Designing a Minibinder Against OsmC

Our target is OsmC, a bacterial protein that helps detoxify organic peroxides. The site centers on a long strand near its C-terminus, with neighboring strands on one side and a helix on the other.

Target sequence: MKIFYHTSATATGGRDGHTRVDDGSIGFDLVGFQNESGKVGTNPEQLFAMGYAACFDSAMNHVAPTLNLKPTKSSTTVGVGIGQKPDGAFGLDLDITITVEGLSLEDAKTLINKAHEVCPYSNATRGNVDVRLHVNVIQSFDL

Starting binder: SKKRRKRYYIQVYEMYINKKTGKPDEPYKEYPIPIEEPNAEEMLAKMSPEELAKFVQEKVKEYERKRKQ

This is the structural model for those sequences.
């Protein structure tokens, strides 16, 4: 595998700490999802969801022309659950949704499945995480 | 004009990914949600992709809430 981009991030203070890209360009205060103080911040699950949604959306837009598919509108949503596995370790539970206009349902299924094959986050989680794929297609019916 | 002669809906489809094969598996869900707004075509045409995603998420959430009642 040829690597063509590298970045890094550093976090401190745990779930109520801070995380930042090491080049200093962007960072986020962290607040635990169980924290009741009303403090503003993000959490690792939200960051994972944002990264995956961006990655998957990019993969979808990349593969669509190779499949001769031209949705008039498209978006990607990633839902992230966190839970405890039977062995006591923590795990993720994932929902990946595309919302599209201008495709048949069958073409939208083809699109989400191909995007899931190409997406780096999908390839990182494959075989390890429960994933559901969702397709929402705007369709019309002539009366 | 033919605009009043179309009905719009959100076709929803859900599939599980088999961990061993990486491919869709059962069980799955498939259902339509009608878009009842009388100006649906014009309304949808004006939406950005982000607005459409939010609109659809709210419709799916409401559909699932009603189904549990």

Every structure here is computed, and each verdict on binding comes from judging a modelled interface, with nothing measured. The binder has 69 residues, so any higher number belongs to the target. Each mutant is built on the working design, the best so far, and compared with it.

What's the predicted effect of R7W, Q11F and M47D on binding? Negative. On the binder's first strand, which pairs with the target's long strand, W7 merely repeats arginine's contacts, while F11 adds target Q139 and F141. In a loop, D47 loses a backbone hydrogen bond to target K73, which may outweigh that gain.

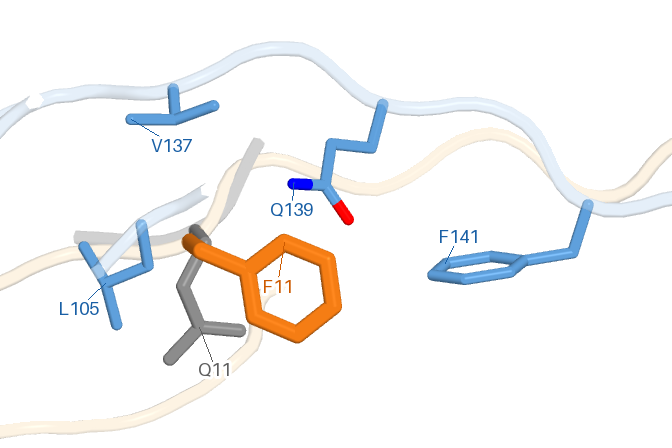
Q11F is shown with the old side chain gray, the new one orange, and target L105, V137, Q139 and F141 blue. Each close-up shows one of several predicted models, with close polar atoms joined by dashes; the text follows the consensus of the predictions, so the two can differ.

Is the R5Y, Y8S, K19Y mutant predicted to bind more strongly or more weakly than the working design? Far more weakly. Loop residue Y19 still rests against target V129 and D130 but lacks lysine's salt bridge to D130. On the strand, S8 trades packing against target S140 for a hydrogen bond, while Y5 keeps its backbone bond. Either loss could contribute.

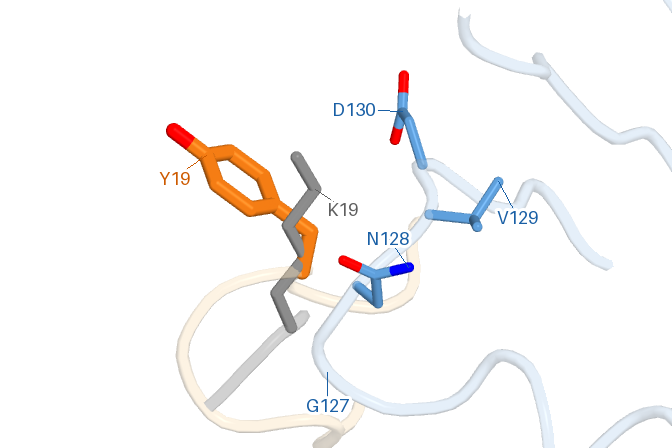
K19Y is shown beside target G127, N128, V129 and D130.

Is the Y8M, K46E, L52F mutant an improvement in predicted binding? No, it's a step backward. M8 still meets target S140, and position 46 makes no lasting contact either way. In the second helix, F52 reaches further, to target V100 and E101, but binder M47 loses its bond to K73. Perhaps the bulkier ring shifts that corner.

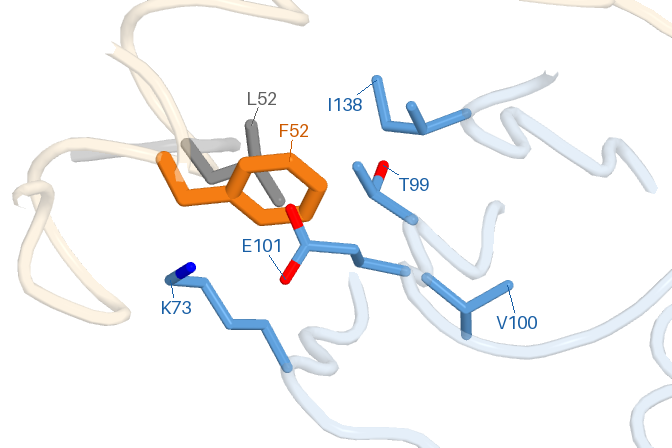
L52F is shown among target K73, T99, V100, E101 and I138.

What do R7K, E14Y and K23Q do to predicted binding? They strengthen it. On the strand, E14 sits near the like-charged target D95, whereas Y14 keeps the contact with H134 and hydrogen-bonds to N136. K7 adds packing against target F141, and loop residue Q23 has no steady partner. The new bond plausibly helps, though no change is isolated. All three enter the working design.

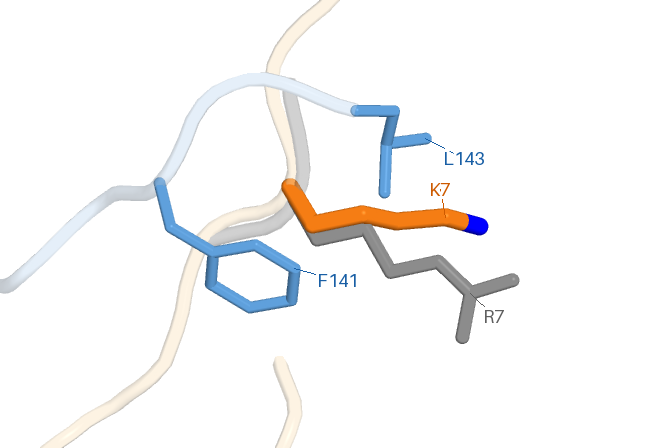
R7K is shown beside target F141 and L143.

What's the effect of R4K, V12E and L52G on modelled binding? Strongly negative. The binder can no longer be placed reliably, so only the old contacts guide us. Loop residue R4 forms a salt bridge with target D142, V12 grazes the target strand, and L52 nestles against K73, T99 and I138. Glycine removes that side chain and may also loosen the helix.

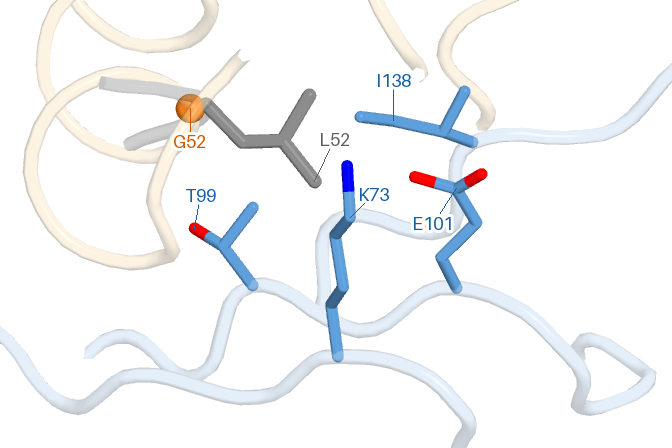
L52G is shown with target K73, T99, E101 and I138.

Is the K6R, Y8I, A53Q mutant expected to be a stronger or weaker binder? Weaker. R6 gains a salt bridge to target D142, but I8 only brushes S140, and helix residue Q53 adds little. Binder R5 also loses its backbone bond to target L143, suggesting that the end of the strand pairing frays.

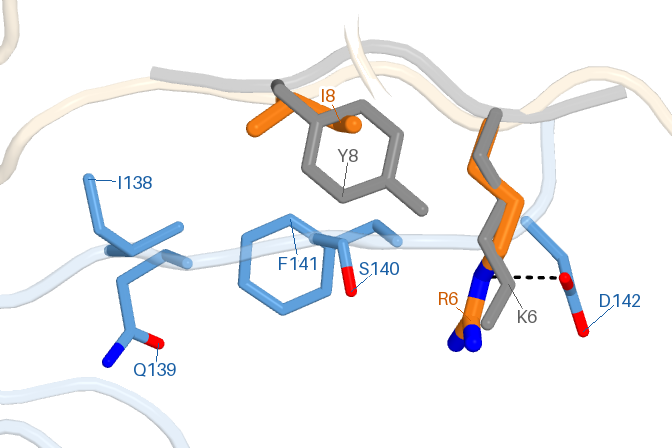
K6R and Y8I are shown along target I138 through D142.

Does the Y8H, V12I, I35M mutant improve predicted binding? No, it's a large step backward. H8 adds a hydrogen bond to target S140, I12 remains marginal, and loop residue M35 gives up a faint contact with I138. Nearby, binder Y9 and Y13 lose some packing, so the strand may sit less snugly.

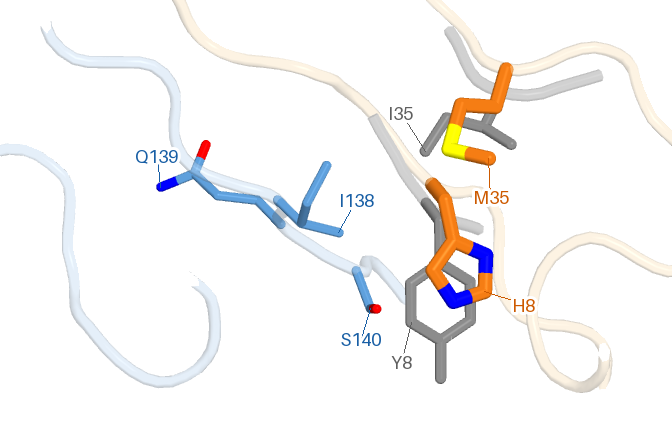
Y8H and I35M are shown with target I138, Q139 and S140.

What do Y9A, I10L and V56L do to computed binding? They weaken it greatly, leaving no trustworthy model of the complex. In the working design, Y9 lies across target Q139, S140 and F141, I10 skims the target strand, and helix residue V56 leans on T99 and N136. Losing the aromatic ring is a plausible cause, but either leucine could share the blame.

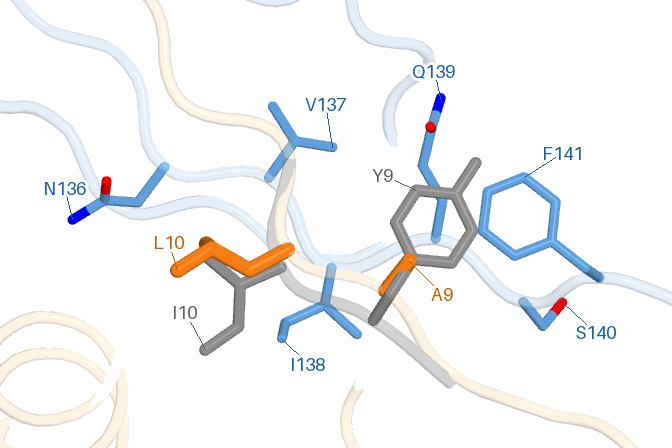
Y9A and I10L are shown along target N136 through F141.

What's the predicted effect of V12A, M15V and I17Q on binding? Strongly negative. A12 and V15 keep the contacts of their predecessors. At the strand's end, Q17 hydrogen-bonds to target H116 but gives up isoleucine's packing against H116, V131 and L133, and binder K19 loses its salt bridge. This patch seems to prefer a compact hydrophobic side chain.

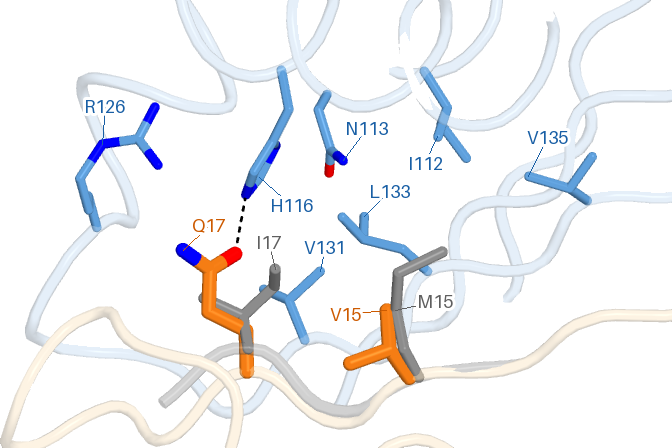
I17Q and M15V are shown near target H116, V131, L133 and V135.

Is the R4N, Y8F, Y14F mutant stronger or weaker in predicted binding? Weaker. N4 loses the salt bridge to target D142, while F8 still meets S140. F14 touches target R132 and H134 but has no hydroxyl to bond with N136. Either missing polar contact could explain the drop.

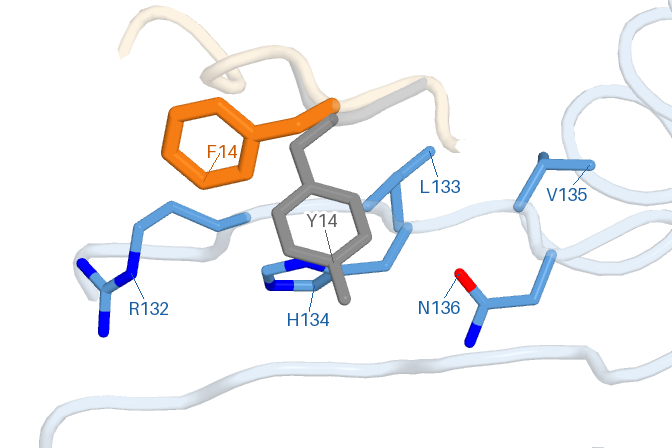
Y14F is shown with target R132, H134 and N136.

Is the K7R, Y13E, Y14D mutant a predicted improvement over the working design? Yes, an improvement. In mid-strand, E13 keeps tyrosine's contacts with the target helix at L105 and K109, and turns a hydrogen bond with K109 into a salt bridge. D14 hydrogen-bonds to target H134 instead of N136. R7 matches lysine's contacts, so the acidic pair probably matters more. All three are carried forward.

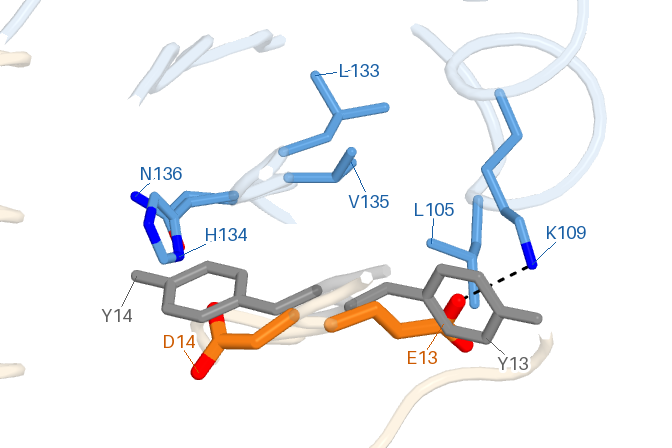
Y13E and Y14D are shown with target L105, K109, H134 and N136.

What do K6H, G22T and A45D do to predicted binding? They weaken it. H6 stays peripheral, and helix residue D45 gains a backbone bond to target K73. T22, however, loses glycine's backbone bond to target R126, perhaps because this loop needs glycine's flexibility. Binder I10, E13 and D14 also shed some packing.

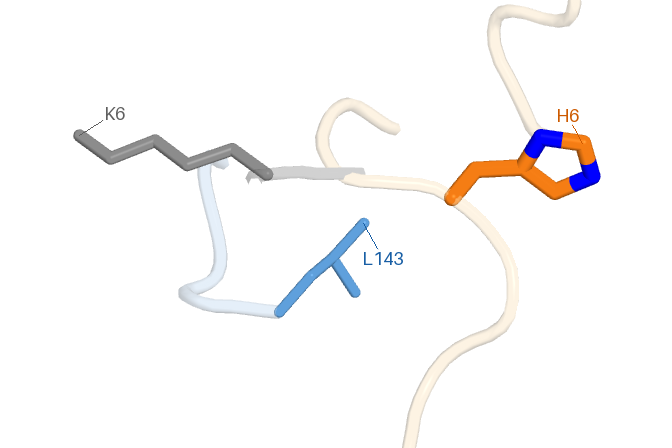
K6H is shown near target L143, with the old binder laid onto the new pose.

What's the expected effect of R7Q, Y8K and V60I on binding? Negative. Q7 keeps its backbone bond to target F141 but no longer lies against it. K8 still meets S140, and helix residue I60 hardly reaches N136. Binder Q57 also loses its bond to target T77, so several small losses may add up.

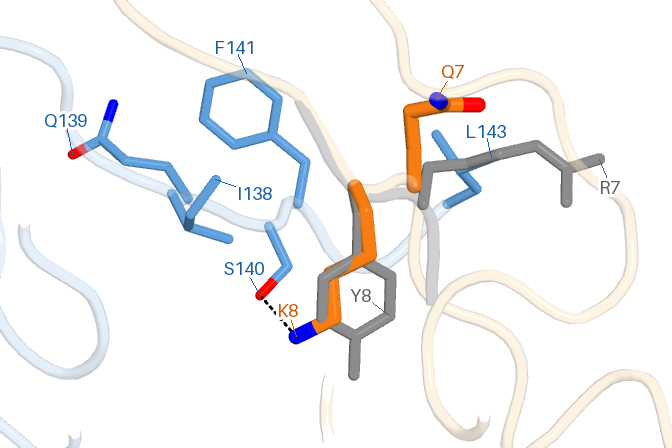
R7Q and Y8K are shown with target S140, F141 and L143.

Is the R4H, E13R, L52I mutant modelled as a stronger or weaker binder? Weaker. H4 and R13 forfeit the salt bridges to target D142 and K109, and R13 brings a positive charge toward that lysine. I52 retains target K73 but loses T99 and I138. Each change offers a possible reason.

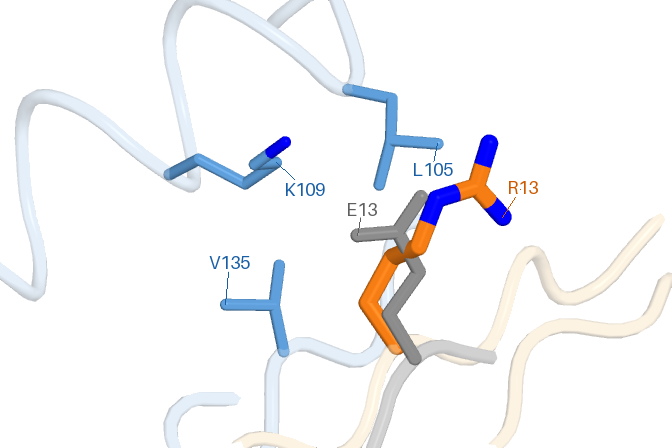
E13R is shown beside target L105, K109 and V135.

Is the Q11T, I17Y, L44F mutant an improvement in computed binding? No, it's a long step backward. T11 adds a hydrogen bond to target Q139, and F44, in the first helix, reaches I138. But Y17 loses all steady contact, including the backbone bond to target V131. The ring is probably too large for the space isoleucine fills.

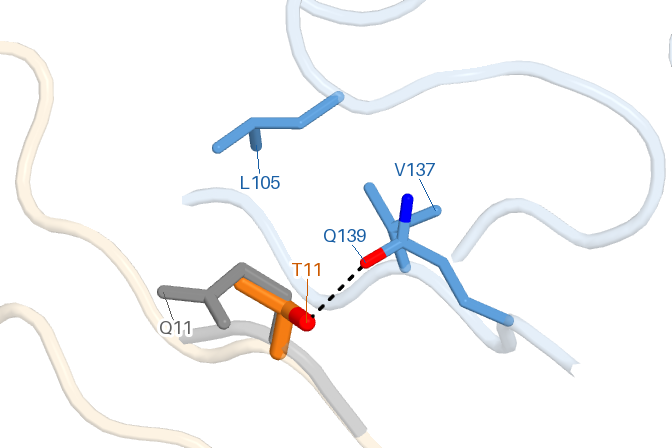
Q11T is shown with target L105, V137 and Q139.

What do Y9W, A45V and Q57R do to predicted binding? Nothing notable; it holds steady. W9 preserves tyrosine's contacts and adds target S140, V45 stays at the fringe, and helix residue R57 loses the hydrogen bond to T77. Gain and loss may cancel, or both may be minor. The working design is unchanged.

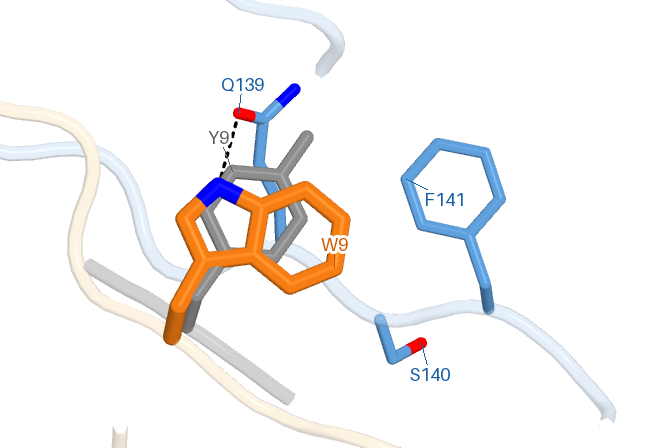
Y9W is shown against target Q139, S140 and F141.

The best design overall comes from the K7R, Y13E, Y14D mutant. It differs from the start by Y13E, E14D and K23Q, and is predicted to bind far better.

Final binder: SKKRRKRYYIQVEDMYINKKTGQPDEPYKEYPIPIEEPNAEEMLAKMSPEELAKFVQEKVKEYERKRKQ

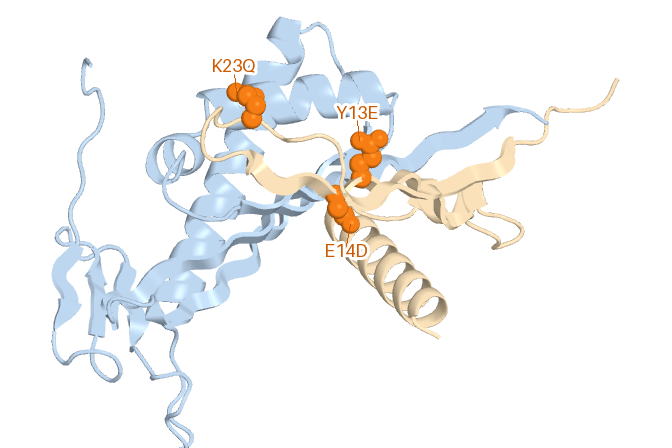
The final complex is shown with the target pale blue, the binder pale orange, and side chains that differ from the start as orange spheres.

So what does OsmC want from a binder? The predictions favor a long strand whose backbone pairs with target V131 through L143. Along it, they favor an aromatic residue at binder position 9, glutamate at 13 facing target K109, a side chain at 14 that hydrogen-bonds to H134 or N136, and isoleucine at 17. Binder R4 and K19 secure the ends through target D142 and D130, while L52 and V56 supply hydrophobic packing from the helix.

Because changes come in groups, these preferences are inferences. They argue against breaking those salt bridges, putting a polar or bulky residue at 17, or reshaping L52. Every mutant replacing binder Y8 also fares worse, though its contacts do not say why. Above all, the predictions favor keeping the strand pairing intact over gaining extra contacts around it.